A binder for this bacterial dinitrogenase iron-molybdenum cofactor biosynthesis domain-containing protein faces a chemically mixed site. On a mostly helical surface, aliphatic side chains that favor burial lie among asparagines, lysines and glutamates that need water or polar partners. The starting design is a 70-residue minibinder.

Target sequence: MKIFIAGKGKSLNEMVDDRFARCGYFVTYDTEKRDIVSFEENPYKEGTGGVGVKVANYIINNGFEAAIGPEPGPNSANILKEAGIKVYVFHGHIQDAVESFLKENEK

Starting binder: GPLPPGYDRILYELLPAFSPEEQRRILRIADLLGRFVARGELPAEDLTRALANLMVAFARARRRRERRRQ

Backbone model:
Amino acid sequence: MKIFIAGKGKSLNEMVDDRFARCGYFVTYDTEKRDIVSFEENPYKEGTGGVGVKVANYIINNGFEAAIGPEPGPNSANILKEAGIKVYVFHGHIQDAVESFLKENEK
Amino acid sequence: GPLPPGYDRILYELLPAFSPEEQRRILRIADLLGRFVARGELPAEDLTRALANLMVAFARARRRRERRRQ
Repeated sequence: MKIFIAGKGKSLNEMVDDRFARCGYFVTYDTEKRDIVSFEENPYKEGTGGVGVKVANYIINNGFEAAIGPEPGPNSANILKEAGIKVYVFHGHIQDAVESFLKENEK
Repeated sequence: GPLPPGYDRILYELLPAFSPEEQRRILRIADLLGRFVARGELPAEDLTRALANLMVAFARARRRRERRRQ
């Protein structure tokens, strides 16, 4: 399955960002490959309206089953909740966020 | 209208196959995203894709529940 991570930068040593929808990078983790498969700069991070909706829409459209990040804003939180996409709130390095997620979510 | 091609087919023809709870959730997401489509802040095609992906995800979750009962 694919896991979305709201990242500050494009390496495992970077932090999970302080902002969910305005994060620096969309990070994709694949639990079957057991690896980060992409780091993509967030095209919406400087947007003026609907950023939370646009990022939640991105998450749905790319088949993510869960998300890791800071507490999402209300628009992202509401859409992701209705979509059944649980947000795991984490503060720390992306590598540690992945490890914490895997310990809590067995195969 | 402002809705993408196939949007009404997704809601009218496919939605009844889902539980009432799943239907409510799909419709709420359609309403939230649809407001942004109407304002030109989200492409209409992204709405259609989101609804299709939600339906796939809900069907996948249903299959997981059915396997647990077997």

All structures and outcomes here are computed predictions, untested by experiment. Target residues are labelled as such, and all others belong to the binder.

## Trial 1

Q: Is the variant with Leu32Ile and Leu47Met predicted to bind better than the starting design, worse, or the same?

A: Better, and it becomes the current lead. On helix 2, Ile32 rests against target Ile79, as leucine did. On helix 3, Met47 grazes target Asn57, where Leu47 had no lasting contact. Glu41 also meets target Gly49, while Leu54 leaves target Ile60. These small changes do not reveal which swap helps.

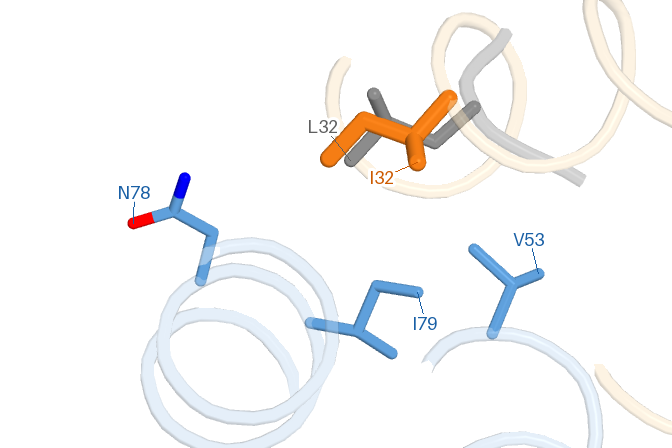
Leu32Ile is shown with the old side chain gray, the new one orange, and target Val53, Asn78 and Ile79 blue. Throughout, dashed lines are the polar contacts of just the one model drawn; the text counts only contacts that most of the models share.

## Trial 2

Q: Could Phe36Asp with Ala50Gln cost the binder some of its predicted grip?

A: Yes, the modelled grip loosens. Phe36 on helix 2 covers target Gly50 and Val53, whereas Asp36, in a different binding pose, forms a salt bridge with target Lys54. Gln50 on helix 3 keeps the backbone hydrogen bond to target Asn61 and adds a hydrogen bond to target Asn57. The new polar links may not repay the lost ring packing, though either swap could be responsible.

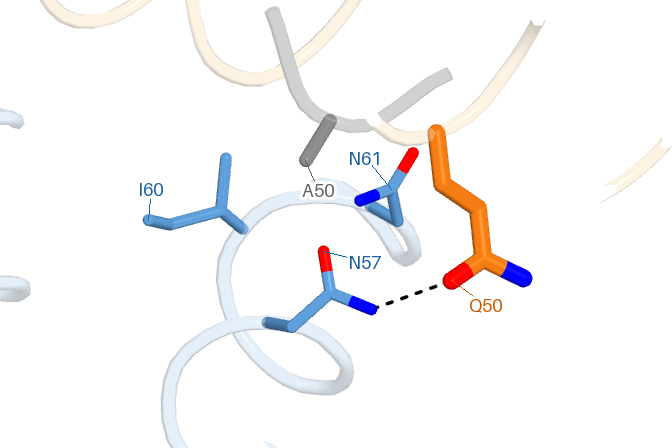
Ala50Gln is shown with target Asn57, Ile60 and Asn61.

## Trial 3

Q: Are Ile29Lys and Phe58Trp expected to leave the target bound more firmly than the current lead does?

A: No, far less firmly, by prediction. Ile29 on helix 2 lies against target Glu82 and Ala83, and Phe58 on helix 3 meets the same alanine. The variant cannot be placed reliably, so its contacts are unknown. A charge or a larger ring may fit poorly around that small methyl group.

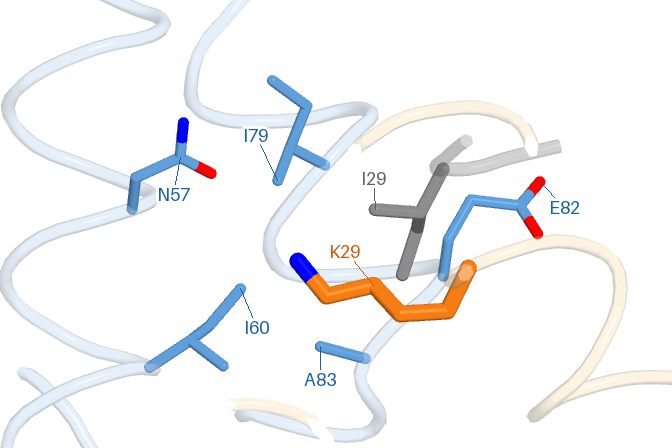
Ile29Lys is shown with target residues including Ile79, Glu82 and Ala83.

## Trial 4

Q: If Leu33Ile and Leu54Ala were the only differences from the current lead, would predicted binding remain the same?

A: No, it is predicted to decrease. Leu33 on helix 2 only brushes target Val53, Asn57 and Ile79, while Ile33 settles against the asparagine. On helix 3, Ala54 gives up leucine's contact with target Ala83 and just reaches target Ile60. Asp46 gains a hydrogen bond to target Asn57, and Glu41 leaves target Gly49. Lost nonpolar bulk is a plausible cause, but the swaps are not separated.

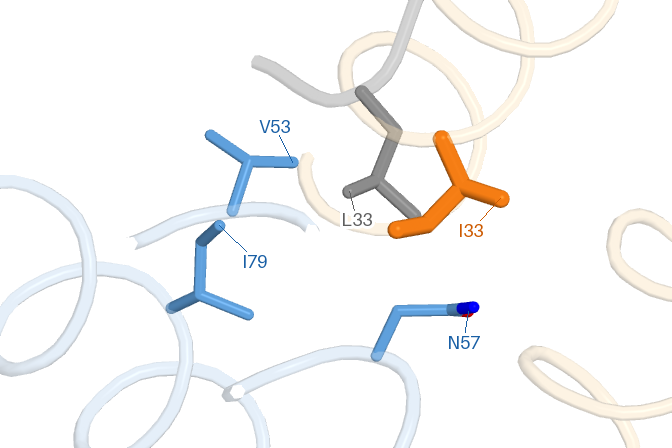
Leu33Ile is shown with target Val53, Asn57 and Ile79.

## Trial 5

Q: A colleague expects the Ile10Leu variant to bind more poorly than the current lead. Does the prediction agree?

A: No, computed binding is comparable. Neither side chain at this helix 1 position keeps contact with the target, which probably explains the indifference. The swap is not carried forward.

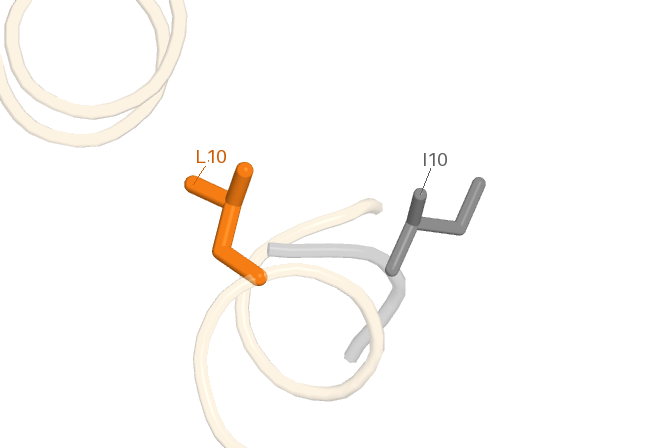
Ile10Leu is shown with no target residue near enough to draw.

## Trial 6

Q: Is Asn53Tyr predicted to make binding better, worse, or the same?

A: Far worse in the prediction. Asn53 on helix 3 sits against target Asn61 and hydrogen-bonds to it, whereas the tyrosine variant has no dependable placement. The large, rigid ring may not fit where a compact amide does.

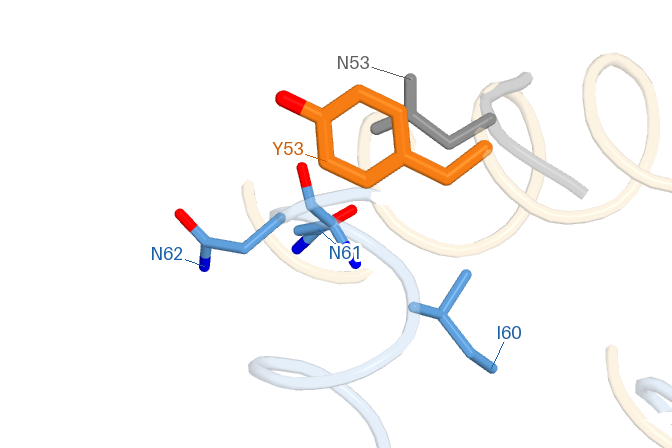
Asn53Tyr, laid onto the earlier design's pose, is shown with target Ile60, Asn61 and Asn62.

## Trial 7

Q: Could Phe36Leu weaken the binder's modelled grip?

A: Yes, the predicted grip loosens greatly. Leu36 meets target Asn75 instead of target Gly50 and Val53. Its neighbors rearrange too: Ile29 moves from target Ala83 to target Ile79, Ile32 moves from there to target Asn78, and Glu41 loses target Gly49. Since leucine is also nonpolar, shape seems to matter, and a flat ring can lie closely over the backbone that glycine leaves exposed.

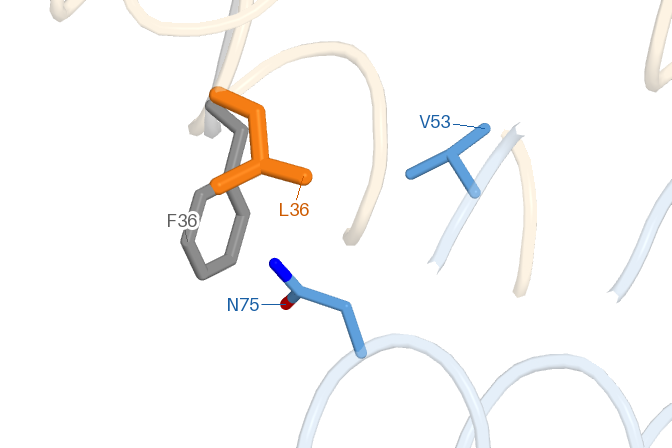
Phe36Leu is shown with target Val53 and Asn75, the old binder laid onto the new pose.

## Trial 8

Q: Do Phe36Tyr and Asn53Gln give a firmer predicted hold than the current lead has?

A: No, the computed hold is about as firm, and neither swap is kept. Tyr36 still covers target Gly50 and Val53, consistent with a preference for a ring. Gln53 loses the hydrogen bond but lies along target Ile60, Asn61 and Gly63. Leu42 gains target Asn57 and Ala50 gains target Ile60, while Glu41 loses target Gly49. The gains and losses may cancel.

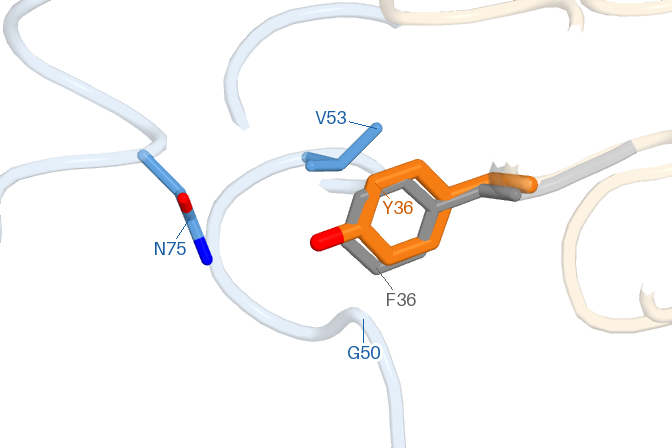
Phe36Tyr is shown with target Gly50, Val53 and Asn75.

## Trial 9

Q: With Arg25Gln as the only difference, would modelled binding remain the same?

A: No, it is expected to decrease. Arg25 on helix 2 leans on target Glu82 and hydrogen-bonds to its backbone, while Gln25 scarcely reaches that residue. Glutamine can donate hydrogen bonds too, but is probably too short here.

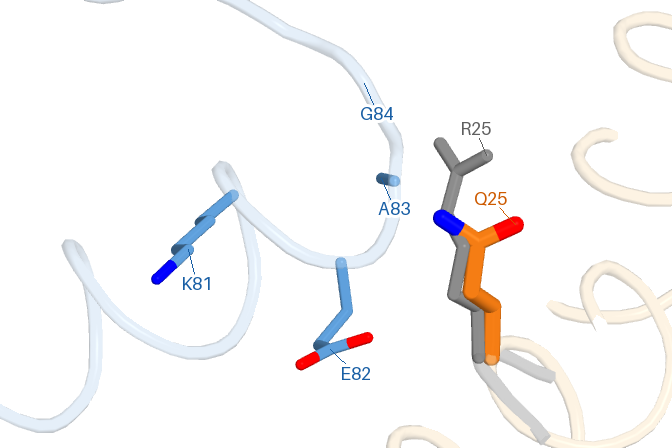
Arg25Gln is shown with target Lys81, Glu82, Ala83 and Gly84.

## Trial 10

Q: Is it true, as a colleague thinks, that Ala50Leu with Phe58Asn lowers predicted binding?

A: Yes, predicted binding falls sharply. In the current lead, the Ala50 backbone hydrogen-bonds to target Asn61 and Phe58 covers target Ala83. The variant yields no trustworthy arrangement to compare. Leucine might crowd a close approach, asparagine might be a poor partner for a methyl group, or both.

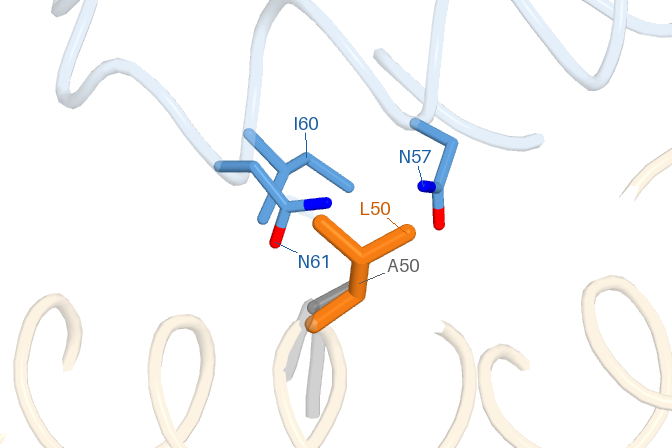
Ala50Leu, laid onto the earlier design's pose, is shown with target Asn57, Ile60 and Asn61.

## Trial 11

Q: Is computed binding with Asp46Glu and Phe58Leu better, worse, or the same?

A: It is predicted to be worse. Asp46 on helix 3 only skims target Asn57 and Asn61, and Glu46 makes a backbone hydrogen bond to the former. Leu58, however, loses the ring's contact with target Ala83 and finds no steady replacement. That loss may outweigh the new bond, although neither swap is tested alone.

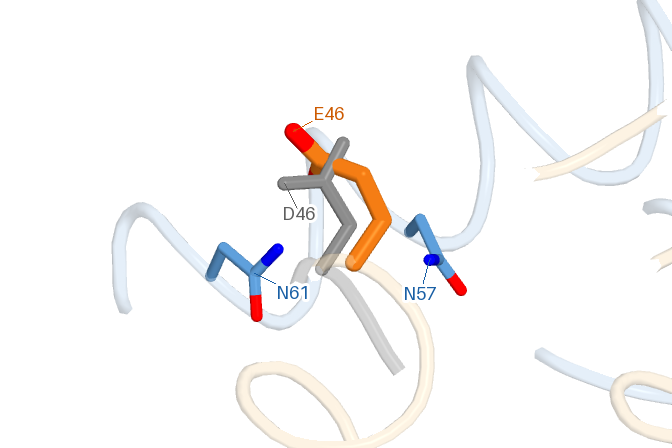
Asp46Glu is shown with target Asn57 and Asn61.

## Trial 12

Q: Could Phe36Asp by itself cost some predicted grip?

A: Yes, the computed grip loosens. Asp36 trades target Gly50 and Val53 for a hydrogen bond to target Asn75, and the pose shifts. Arg25 gains a salt bridge to target Glu82, but Arg28 loses that residue and Ile32 loses target Ile79. Removing the ring thus hurts without the accompanying swap of trial 2. The contacts do not explain why aspartate costs less than leucine.

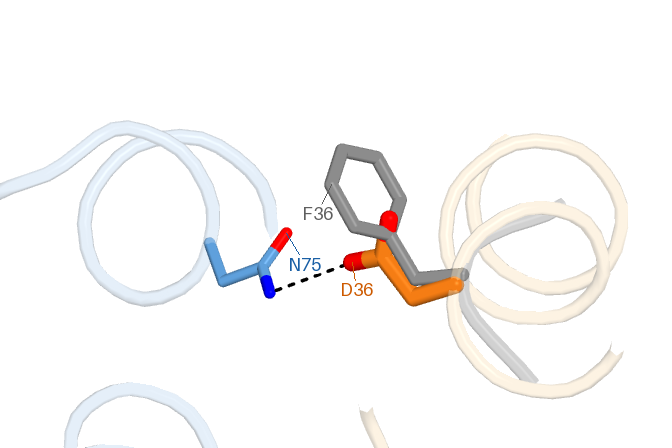
Phe36Asp is shown with target Asn75, the old binder laid onto the new pose.

## Trial 13

Q: Are Ile29Val and Thr48Val predicted to leave the target held more firmly?

A: Yes, the modelled hold is firmer, and both swaps join the current lead. Val29 stays against target Glu82 but no longer reaches target Ala83. Position 48 on helix 3 has no lasting target contact before or after. The contacts do not explain the gain or assign it to either swap.

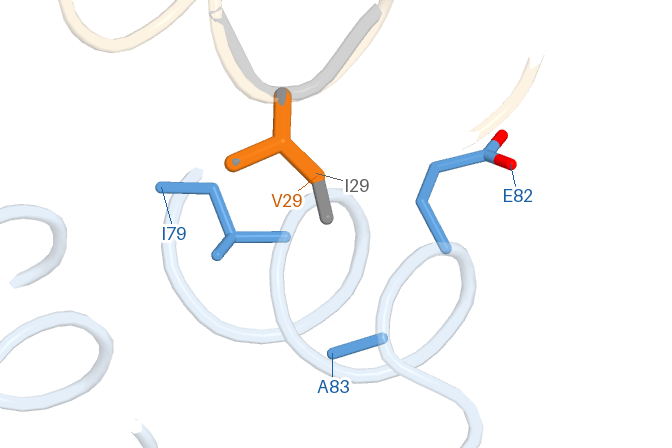
Ile29Val is shown with target Ile79, Glu82 and Ala83.

## Trial 14

Q: If only Arg49Tyr and Phe58Leu were changed, would predicted binding stay the same?

A: No, it is computed to drop steeply. Arg49 on helix 3 rests on target Asn61, which Tyr49 hardly touches, and Leu58 again loses target Ala83. Helix 3 appears to lose support from both changes, though their shares are unknown.

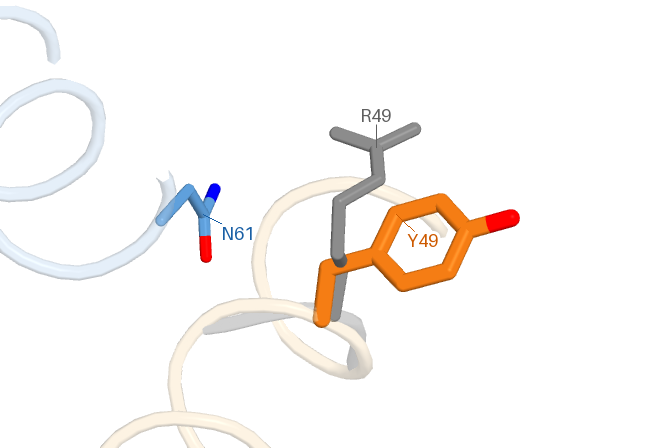
Arg49Tyr is shown with target Asn61.

## Trial 15

Q: A colleague expects the Leu33Phe variant to bind more poorly than the current lead. Is that the prediction?

A: No, it is predicted to bind more strongly and becomes the current lead. Where leucine only brushes target Val53, Asn57 and Ile79, Phe33 presses against them and reaches target Ile60, which Ala50 now meets too. The larger ring probably fills a mostly nonpolar hollow that leucine leaves partly empty.

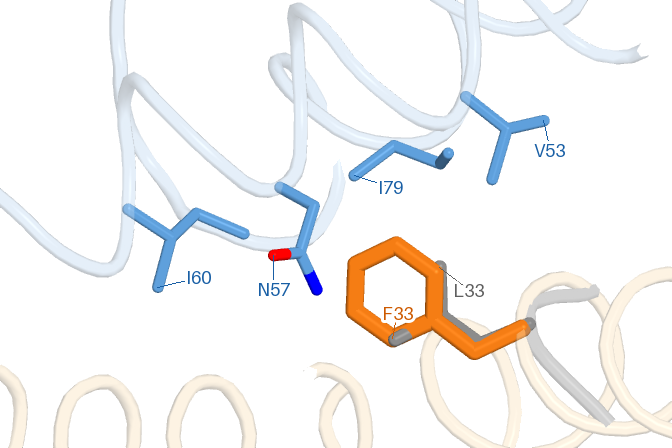
Leu33Phe is shown with target Val53, Asn57, Ile60 and Ile79.

## Trial 16

Q: Do Phe33Tyr and Phe58Leu make predicted binding better, worse, or the same?

A: Far worse, as modelled. Tyr33 keeps target Val53 and Ile79 but loses target Asn57 and Ile60. Leu42 and Asp46 lose their links to target Asn57, and Arg49 leaves target Asn61, although Leu58 retains target Ala83 this time. The hydroxyl may be awkward to bury, but Phe58Leu also appears in other losing variants, so the cause is uncertain.

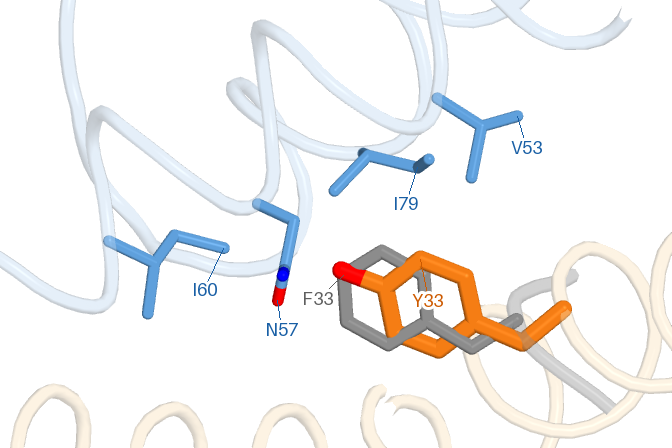
Phe33Tyr is shown with target Val53, Asn57, Ile60 and Ile79.

## What the target wants

The best design comes from trial 15 and carries Ile29Val, Leu32Ile, Leu33Phe, Leu47Met and Thr48Val. It is predicted to bind far better than the start, with a confidently modelled interface.

Final binder: GPLPPGYDRILYELLPAFSPEEQRRILRVADIFGRFVARGELPAEDMVRALANLMVAFARARRRRERRRQ

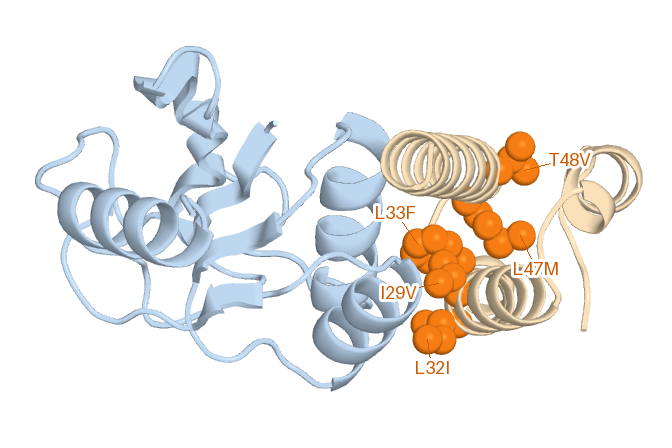
The final complex is shown with the target pale blue, the binder pale orange, and side chains that differ from the start as orange spheres.

On helix 2, the predictions favor phenylalanine at 33, against target Val53, Asn57, Ile60 and Ile79, and an aromatic ring at 36, over target Gly50 and Val53. Aliphatic residues at 29 and 32 accompany these rings, and a long arginine at 25 reaches the backbone of target Glu82, whose charge pairs with Arg28.

On helix 3, they favor an amide side chain at 53, beside target Asn61. Paired swaps suggest, less surely, keeping Arg49 and a small Ala50 near that asparagine, and Leu54 and Phe58 around target Ala83.

The predictions argue against leucine or aspartate at 36, tyrosine at 53 and glutamine at 25, and every variant that replaces Phe58 fares worse. In these trials, new polar contacts do not make up for lost aromatic packing.